# Side-chain changes in a minibinder for ribonuclease VapC

Our target is VapC, a bacterial ribonuclease from a family best known as the toxins of toxin–antitoxin systems.

Here is its sequence: MTSNADRWACDTSVAIAALDPNHEAHLVCRRALVELRPALAGHAVFETYSVLTRLPVPLRLSAGQAESVLAMAFPDECWLDTIGTRDLRERLARLDIVGGSVYDALVGHAAATNHRALLTRDRRAERTYRSLDVEYRFLD

And here is the starting design, a minibinder of 64 residues: IERLYQLIKKEFWDHVAEMLALAKRDGPEAPSRESYEKFFDLLDAYLILFQLAAARRARRRARQ

The two are predicted to dock like this:
Amino acid sequence: MTSNADRWACDTSVAIAALDPNHEAHLVCRRALVELRPALAGHAVFETYSVLTRLPVPLRLSAGQAESVLAMAFPDECWLDTIGTRDLRERLARLDIVGGSVYDALVGHAAATNHRALLTRDRRAERTYRSLDVEYRFLD
Amino acid sequence: IERLYQLIKKEFWDHVAEMLALAKRDGPEAPSRESYEKFFDLLDAYLILFQLAAARRARRRARQ
């Protein structure tokens, strides 16, 4: 994989695909994790934990198991600070980003302010990432 | 299925513990690429075998 970016982040869509061997994008996403070692971006940290603990039985992880898996799969995280959070709130209003798209904005802005290109599998989030000028790559 | 599942489960969690200990000692980037790949290989096997073992147990209960 060739890229201009030296540092990477990913959102929940990539994280879940990499951790689920039945996912159609599993192999490409786990390879990206191994090769690029992306940071899990902001809100996606908690969203991924939540998803892992709510998977259908028999795949559901306990709280401890989910934490261990996340700690191993994503040794790095990237977050907005207080100033970045306030900046994002103002941008959400200017760009008319509302509803569920706010959580995509949290993820994308965290990656951008940490100077990381964002790996994603979420077609619906792309519009929000573009609106915020987030450098992103769709893994297919 | 059940015995293989228990073996892979042990291997996976042993490997996770080893990697976490290494990361705590030498930093989060200390685990090698090969160790990271093994983590994903074991995770895949563990979750697939977990699912198969659970499905087999459910079918046995349905016959009772």

The site on VapC spans helices and loops. One helical stretch presents His26, Arg30, Leu33 and Val34, and another presents Ser68, Val69, Met72 and Ala73. Leu19 also takes part, as do loops carrying Pro21, Asn22, Pro58, Leu59 and Arg60. The binder meets this surface with two helices, the second doing most of the touching.

Every structure and outcome here is computed by a prediction model, and none is measured in a lab. We compare each design with the best so far, which we call the baseline, and mutations are always in the binder.

## Phe39Trp

We begin in the binder's second helix, where Phe39 rests against the target's Met72 and Ala73, and enlarge it to tryptophan. In terms of predicted binding, this is neither a gain nor a loss, so the starting design remains our baseline.

The larger ring reaches Leu19, Val69 and Met72 on the target, but the binder's Tyr36 loses its packing and hydrogen bond with target Ala73. The gains and losses may simply cancel.

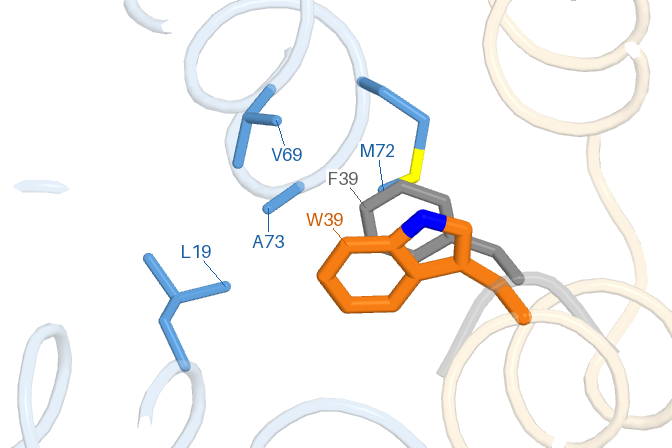
Phe39Trp beside target Leu19, Val69, Met72 and Ala73, with the old side chain in gray, the new one in orange and target residues in blue. These views use one predicted model apiece and draw its polar contacts as dashes; the description keeps to bonds found in a majority of the models.

## Phe39Glu

Now the same phenylalanine, lying on target Met72 and Ala73, becomes glutamate. This is predicted to make the design bind far worse, and we keep Phe39.

The binder can no longer be placed with confidence, so there are no new contacts to describe. A likely reason is the cost of burying a negative charge against a nonpolar patch.

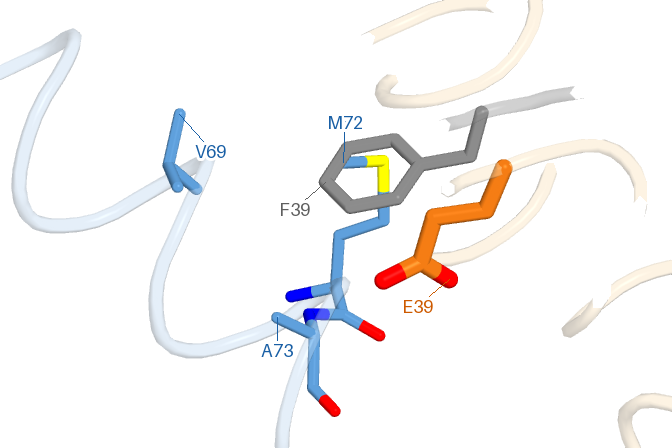
Phe39Glu with target Val69, Met72 and Ala73.

## Phe40Leu

Next door, Phe40 lies against target Arg30, Leu33 and Val34, and its backbone hydrogen-bonds to that arginine. We replace it with leucine. Predicted affinity after this mutation is greatly improved, and Leu40 enters the baseline.

Leucine itself touches less, keeping only the packing with Arg30, while the binder's Tyr36 now reaches target Leu33. Perhaps the aromatic ring is too bulky here, and a smaller hydrophobic group lets the helix settle. A side chain that touches more residues need not fit better.

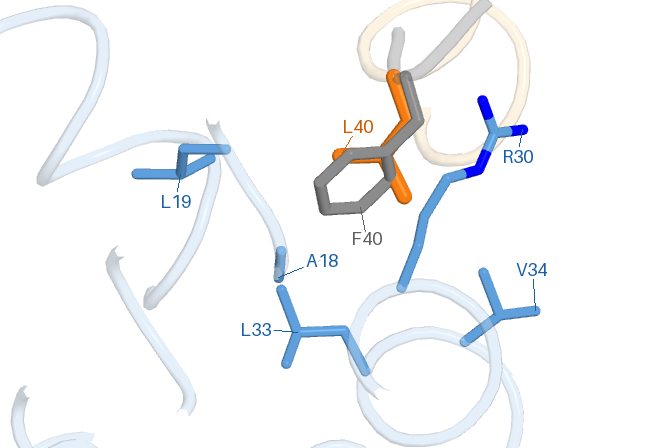
Phe40Leu among target Leu19, Arg30, Leu33 and Val34.

## Arg33Glu

Early in the second helix, the binder's Arg33 only grazes target Val34 and Glu35. We reverse its charge with glutamate. When we examine modelled binding, the result is a loss relative to the baseline, so arginine stays.

The glutamate finds no lasting partner, and the binder's Tyr36 slips off target Leu33. That lost packing could explain the result, as could repulsion from the target's Glu35.

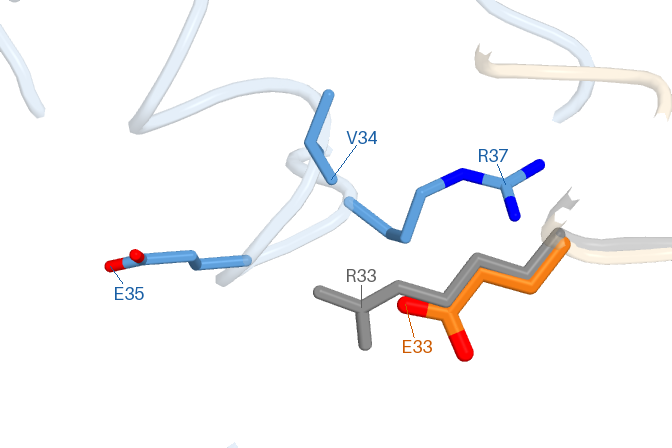
Arg33Glu near target Val34, Glu35 and Arg37.

## Phe50Lys

Farther along this helix, Phe50 leans on the target loop at Pro58 and Leu59, and we change it to lysine. With this mutation present, the binder's hold is predicted to tighten, and we carry Lys50 forward.

Lysine still lies against Pro58 and adds hydrogen bonds to the target backbone at Pro58 and Arg60. The backbone bond from binder position 40 to target Arg30 also returns. Lysine plausibly suits this loop because its carbon chain can cover proline while its amino group reaches exposed carbonyl oxygens.

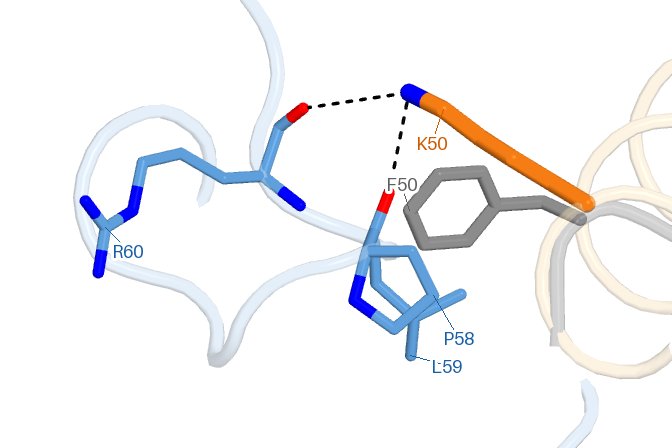
Phe50Lys beside target Pro58, Leu59 and Arg60.

## Leu43Phe

In the middle of the second helix, Leu43 touches target Leu19. Swapping it for phenylalanine is expected to leave binding as it is, and the baseline keeps leucine.

The ring holds on to Leu19 and also reaches target Val69. There seems to be room for a larger hydrophobic residue, though no clear reward for using it.

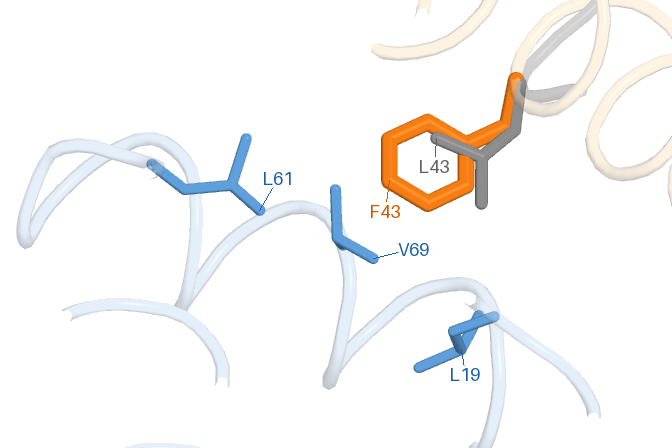
Leu43Phe with target Leu19, Leu61 and Val69.

## Pro31Val

Pro31 sits in the loop between the binder's helices, with no stable contact to the target, and here it becomes valine. For computed binding, that is a step neither forward nor backward, so the baseline stands.

Valine finds no regular partner either. A close approach of like charges, binder Glu29 and target Asp76, disappears without evident benefit.

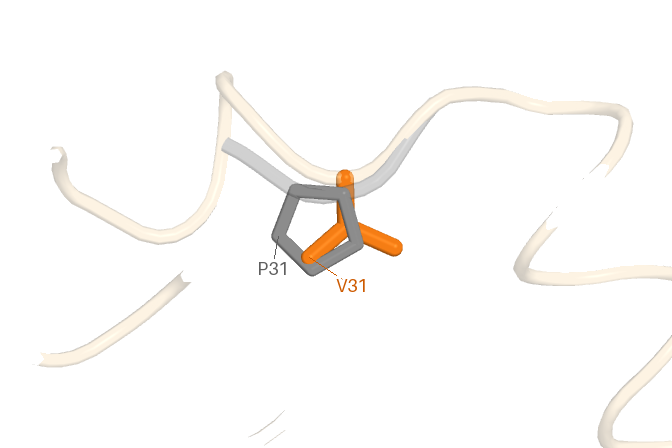
Pro31Val, with no target residue near enough to be drawn.

## Leu40Gln and Gln51Leu

This design pairs Leu40Gln with Gln51Leu, both in the second helix. Leu40 touches target Arg30 through side chain and backbone, while Gln51 hydrogen-bonds to target Asn22 and lies along Pro58 and Leu59. Together the mutations are predicted to make the design bind worse, and neither is kept.

Both new residues preserve the packing, but the hydrogen bonds to Arg30 and Asn22 are gone, and binder Phe39 loses a contact with target Val69. Those losses probably matter, although we cannot divide the blame between the mutations.

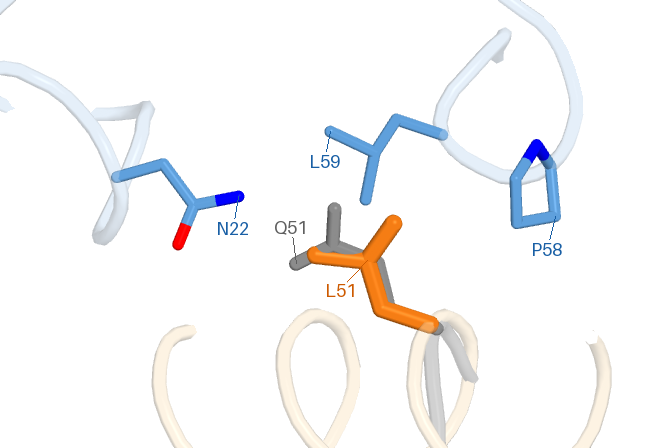
Gln51Leu beside target Asn22, Pro58 and Leu59.

## Leu47Val

Leu47, also in the second helix, spans target Pro21 and Leu59. We shorten it to valine. Predicted affinity afterward is essentially unchanged, and we stay with leucine.

Valine keeps Pro21 but falls short of Leu59. Meanwhile, the binder's Trp13 and Leu20 pick up target Val69 and Ser68, respectively, which may make up the difference.

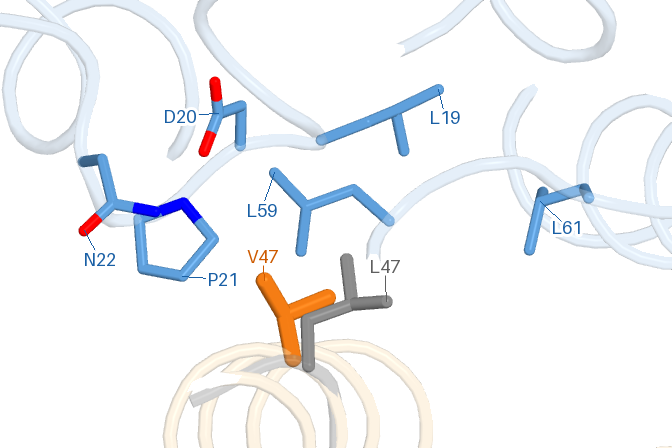
Leu47Val among target Leu19, Pro21, Asn22 and Leu59.

## Phe12Trp and Lys50Gln

Here Phe12, a first-helix residue that just brushes target Val69, becomes tryptophan. Lys50, bonded to the target backbone at Pro58 and Arg60, becomes glutamine. Looking at modelled binding, we find a loss against the baseline, and we set the pair aside.

Trp12 now sits against Val69. Gln50 retains the contacts with Pro58 but misses Arg60, and binder Leu43 leaves target Leu19. This fits the idea that lysine's reach and charge suit the loop, but the tryptophan could also be responsible.

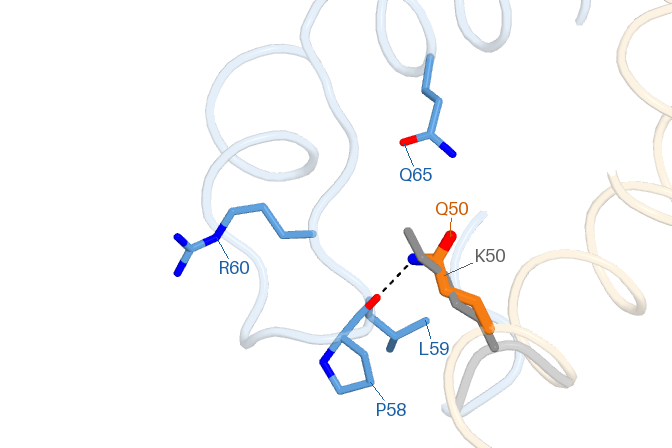
Lys50Gln with target Pro58, Leu59, Arg60 and Gln65.

## Asp26Glu

Asp26, late in the first helix, has no consistent contact with the target. With glutamate in its place, the binder's predicted grip holds about level, and we retain aspartate.

The longer side chain carries the same charge and still does not engage VapC, which is presumably why so little happens.

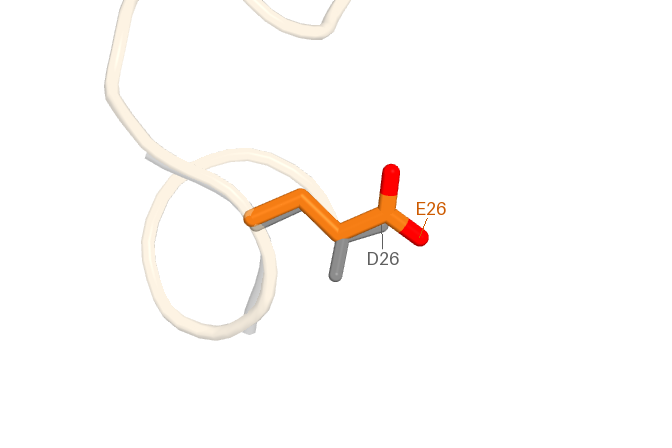
Asp26Glu, with no target residue close enough to show.

## Gln6Arg and Glu29Ser

Gln6, in the first helix and without a steady target partner, becomes arginine. In the binder's loop, Glu29, which lies near the negatively charged target Asp76, becomes serine. The pair is expected to leave binding much as it is, and is not adopted.

Neither new residue makes a lasting contact. Serine removes the like-charge pairing, so that repulsion may be weak to begin with, perhaps screened by water.

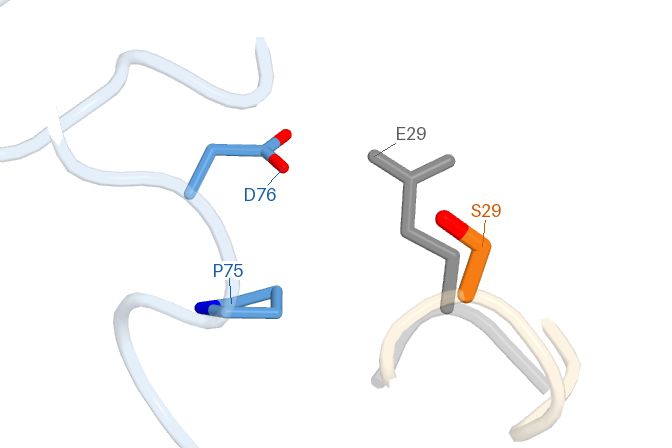
Glu29Ser near target Pro75 and Asp76.

## Leu7Lys and Glu29Ser

We again replace Glu29, the neighbor of target Asp76, with serine, now alongside Leu7Lys at a first-helix position that does not engage the target. In predicted binding, this brings neither gain nor loss, and the baseline is unchanged.

Lys7 stays off the interface, and Ser29 only skims Asp76. A salt bridge appears between binder Arg33 and target Glu35, a reminder that a new charge pair need not improve a design.

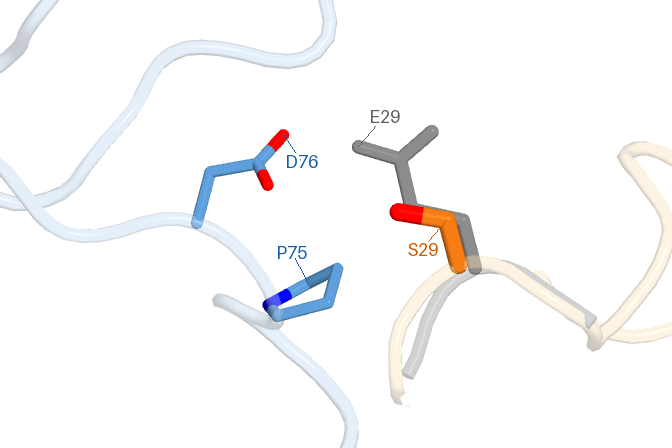
Glu29Ser alongside target Pro75 and Asp76.

## Leu43Pro and Asp44Tyr

Back in the second helix, Leu43 touches target Leu19, while Asp44 hydrogen-bonds to target His26 and forms a salt bridge with Arg30. They become proline and tyrosine, respectively. The design is predicted to bind far worse, and we discard it.

Both new side chains lie on target Pro21, and their former contacts are lost. Farther off, binder Leu40 and Lys50 lose their hydrogen bonds to target Arg30 and Pro58. Proline may distort the helix, and tyrosine cannot replace aspartate's charge. Either or both could do the damage.

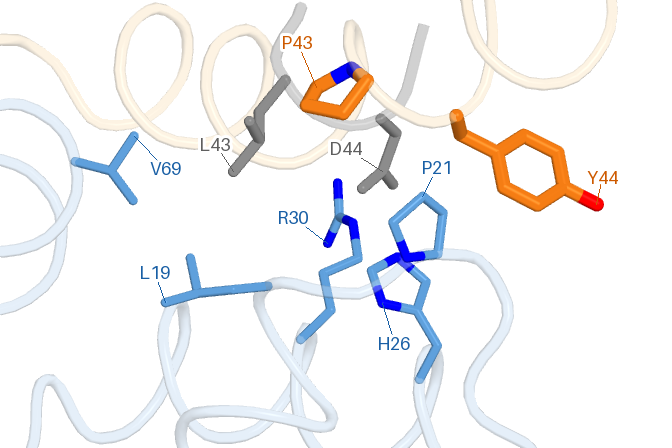
Leu43Pro and Asp44Tyr with target Leu19, Pro21, His26 and Arg30.

## Met19Gln and Arg33Glu

The binder's Met19, in the first helix, rests on target Met72, and its Arg33 hydrogen-bonds to the backbone of target Val34 in the current baseline. We make Met19Gln and Arg33Glu together. Computed affinity comes out about the same, so the pair is not carried forward.

Gln19 stays on Met72, and Glu33 merely grazes target Arg37. The binder's Val16 gains contact with Met72, and its Leu20 with target Ser68 and Ala71. Since Arg33Glu alone is unfavorable on an earlier baseline, Met19Gln might be offsetting a cost.

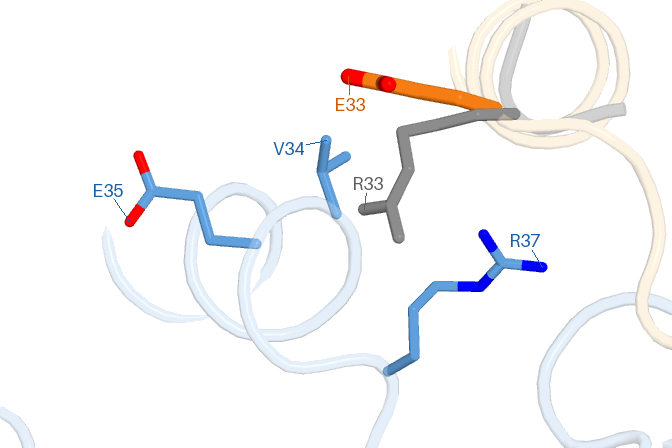
Arg33Glu beside target Val34, Glu35 and Arg37.

## Phe39Tyr

Phe39 now nestles against target Val69, Met72 and Ala73, and tyrosine adds just a hydroxyl to its ring. We check predicted binding, and the result falls below the baseline, so phenylalanine stays.

Tyr39 keeps Met72 and Ala73 and hydrogen-bonds to the backbone of Val69, but binder Leu43 comes away from target Leu19. The new bond may not repay the cost of burying a hydroxyl. Taken with tryptophan and glutamate, this suggests a patch that accepts aromatic bulk more readily than a strongly polar tip.

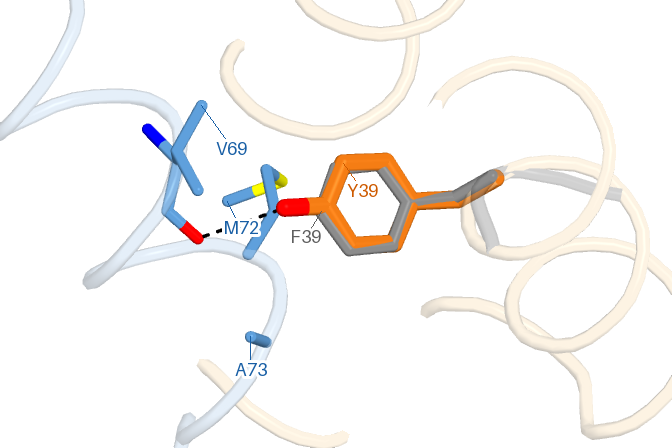
Phe39Tyr against target Val69, Met72 and Ala73.

## Met19Gln and Pro31Val

Now we combine Met19Gln, where methionine lies on target Met72, with Pro31Val, where the loop proline has no stable target contact. Provided both are present, the binder's hold is predicted to tighten, and both join the baseline.

Gln19 remains on Met72, which Val31 lightly touches. Binder Val16 again gains Met72, binder Leu20 gains target Ser68 and Ala71, and binder Glu29 is no longer close to target Asp76. The first helix may be seating more snugly. Pro31Val alone makes no clear difference and we have no design with only Met19Gln, so the credit belongs to the pair.

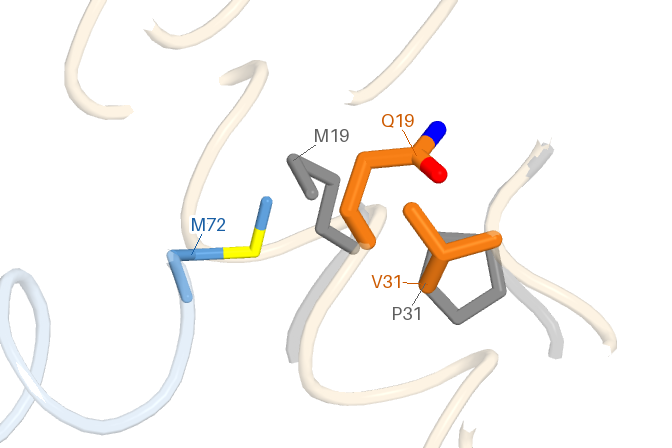
Met19Gln and Pro31Val with target Met72.

## Arg33Gln

In this baseline, the binder's Arg33 makes only glancing contact with target Val34 and Glu35. Changing it to glutamine is expected to leave binding about where it is, and we keep arginine.

Gln33 hydrogen-bonds to target Arg37 and the backbone of Val34, while binder Tyr36 and Asp44 lose their packing against target Val34 and Pro21, respectively. It looks like an even trade, suggesting that a positive charge is not essential here.

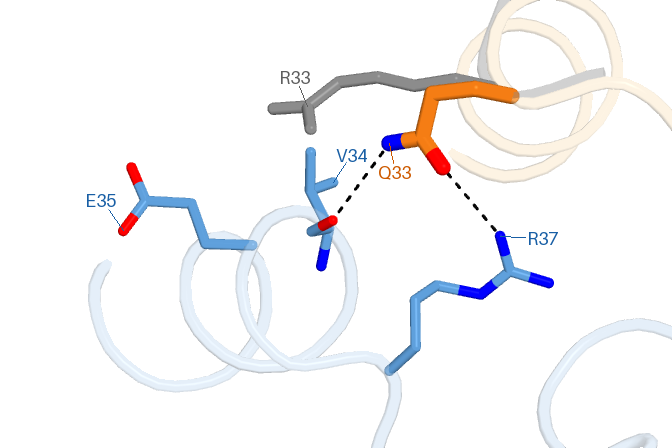
Arg33Gln near target Val34, Glu35 and Arg37.

## Leu4Gln

Near the start of the first helix, Leu4 has no persistent target contact, and we change it to glutamine. In terms of modelled binding, this is neither better nor worse, and leucine stays.

Glutamine does not engage the target either, so polarity at this position probably matters little to the interface.

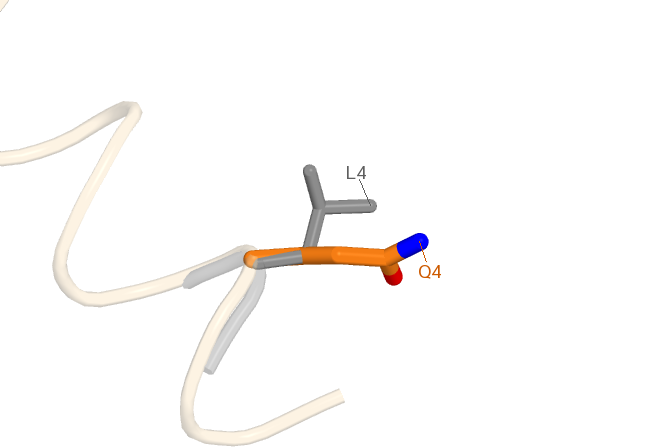
Leu4Gln, with no target residue near enough to appear.

## What VapC wants from a binder

The best design of the series carries Met19Gln, Pro31Val, Phe40Leu and Phe50Lys. It is predicted to bind far better than the start, and its interface is modelled with confidence.

Here is its sequence: IERLYQLIKKEFWDHVAEQLALAKRDGPEAVSRESYEKFLDLLDAYLILKQLAAARRARRRARQ

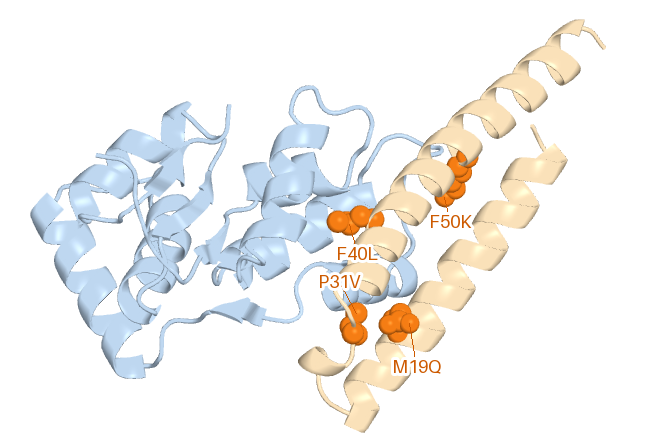
The whole final complex, with the target in pale blue, the binder in pale orange and the side chains that differ from the start as orange spheres.

The predictions favor a hydrophobic face on the second helix, with carefully sized side chains. That means an aromatic ring without a polar tip at position 39, against target Val69, Met72 and Ala73, and leucine over phenylalanine at 40, beside target Arg30. The binder's Tyr36 covers target Leu33 and Val34, while its positions 43 and 47 meet target Leu19 and Pro21 and tolerate some change in size.

Around that face, they favor polar groups with definite partners. Lysine at 50 addresses the backbone of the target's Pro58 loop. In the best model, binder Asp41 and Asp44 pair with target Arg30, and binder Gln51 bonds to target Asn22, though none of these is tested alone. On the first helix, Val16, Gln19 and Leu20 gather around target Met72, with Gln19 favored in combination with Val31 in the loop.

Changes away from the interface offer little by themselves. The predictions argue against glutamate or tyrosine at 39, glutamate alone at 33, and combinations that give up the hydrogen bonds at 40 and 51, or that put proline into the second helix while removing Asp44.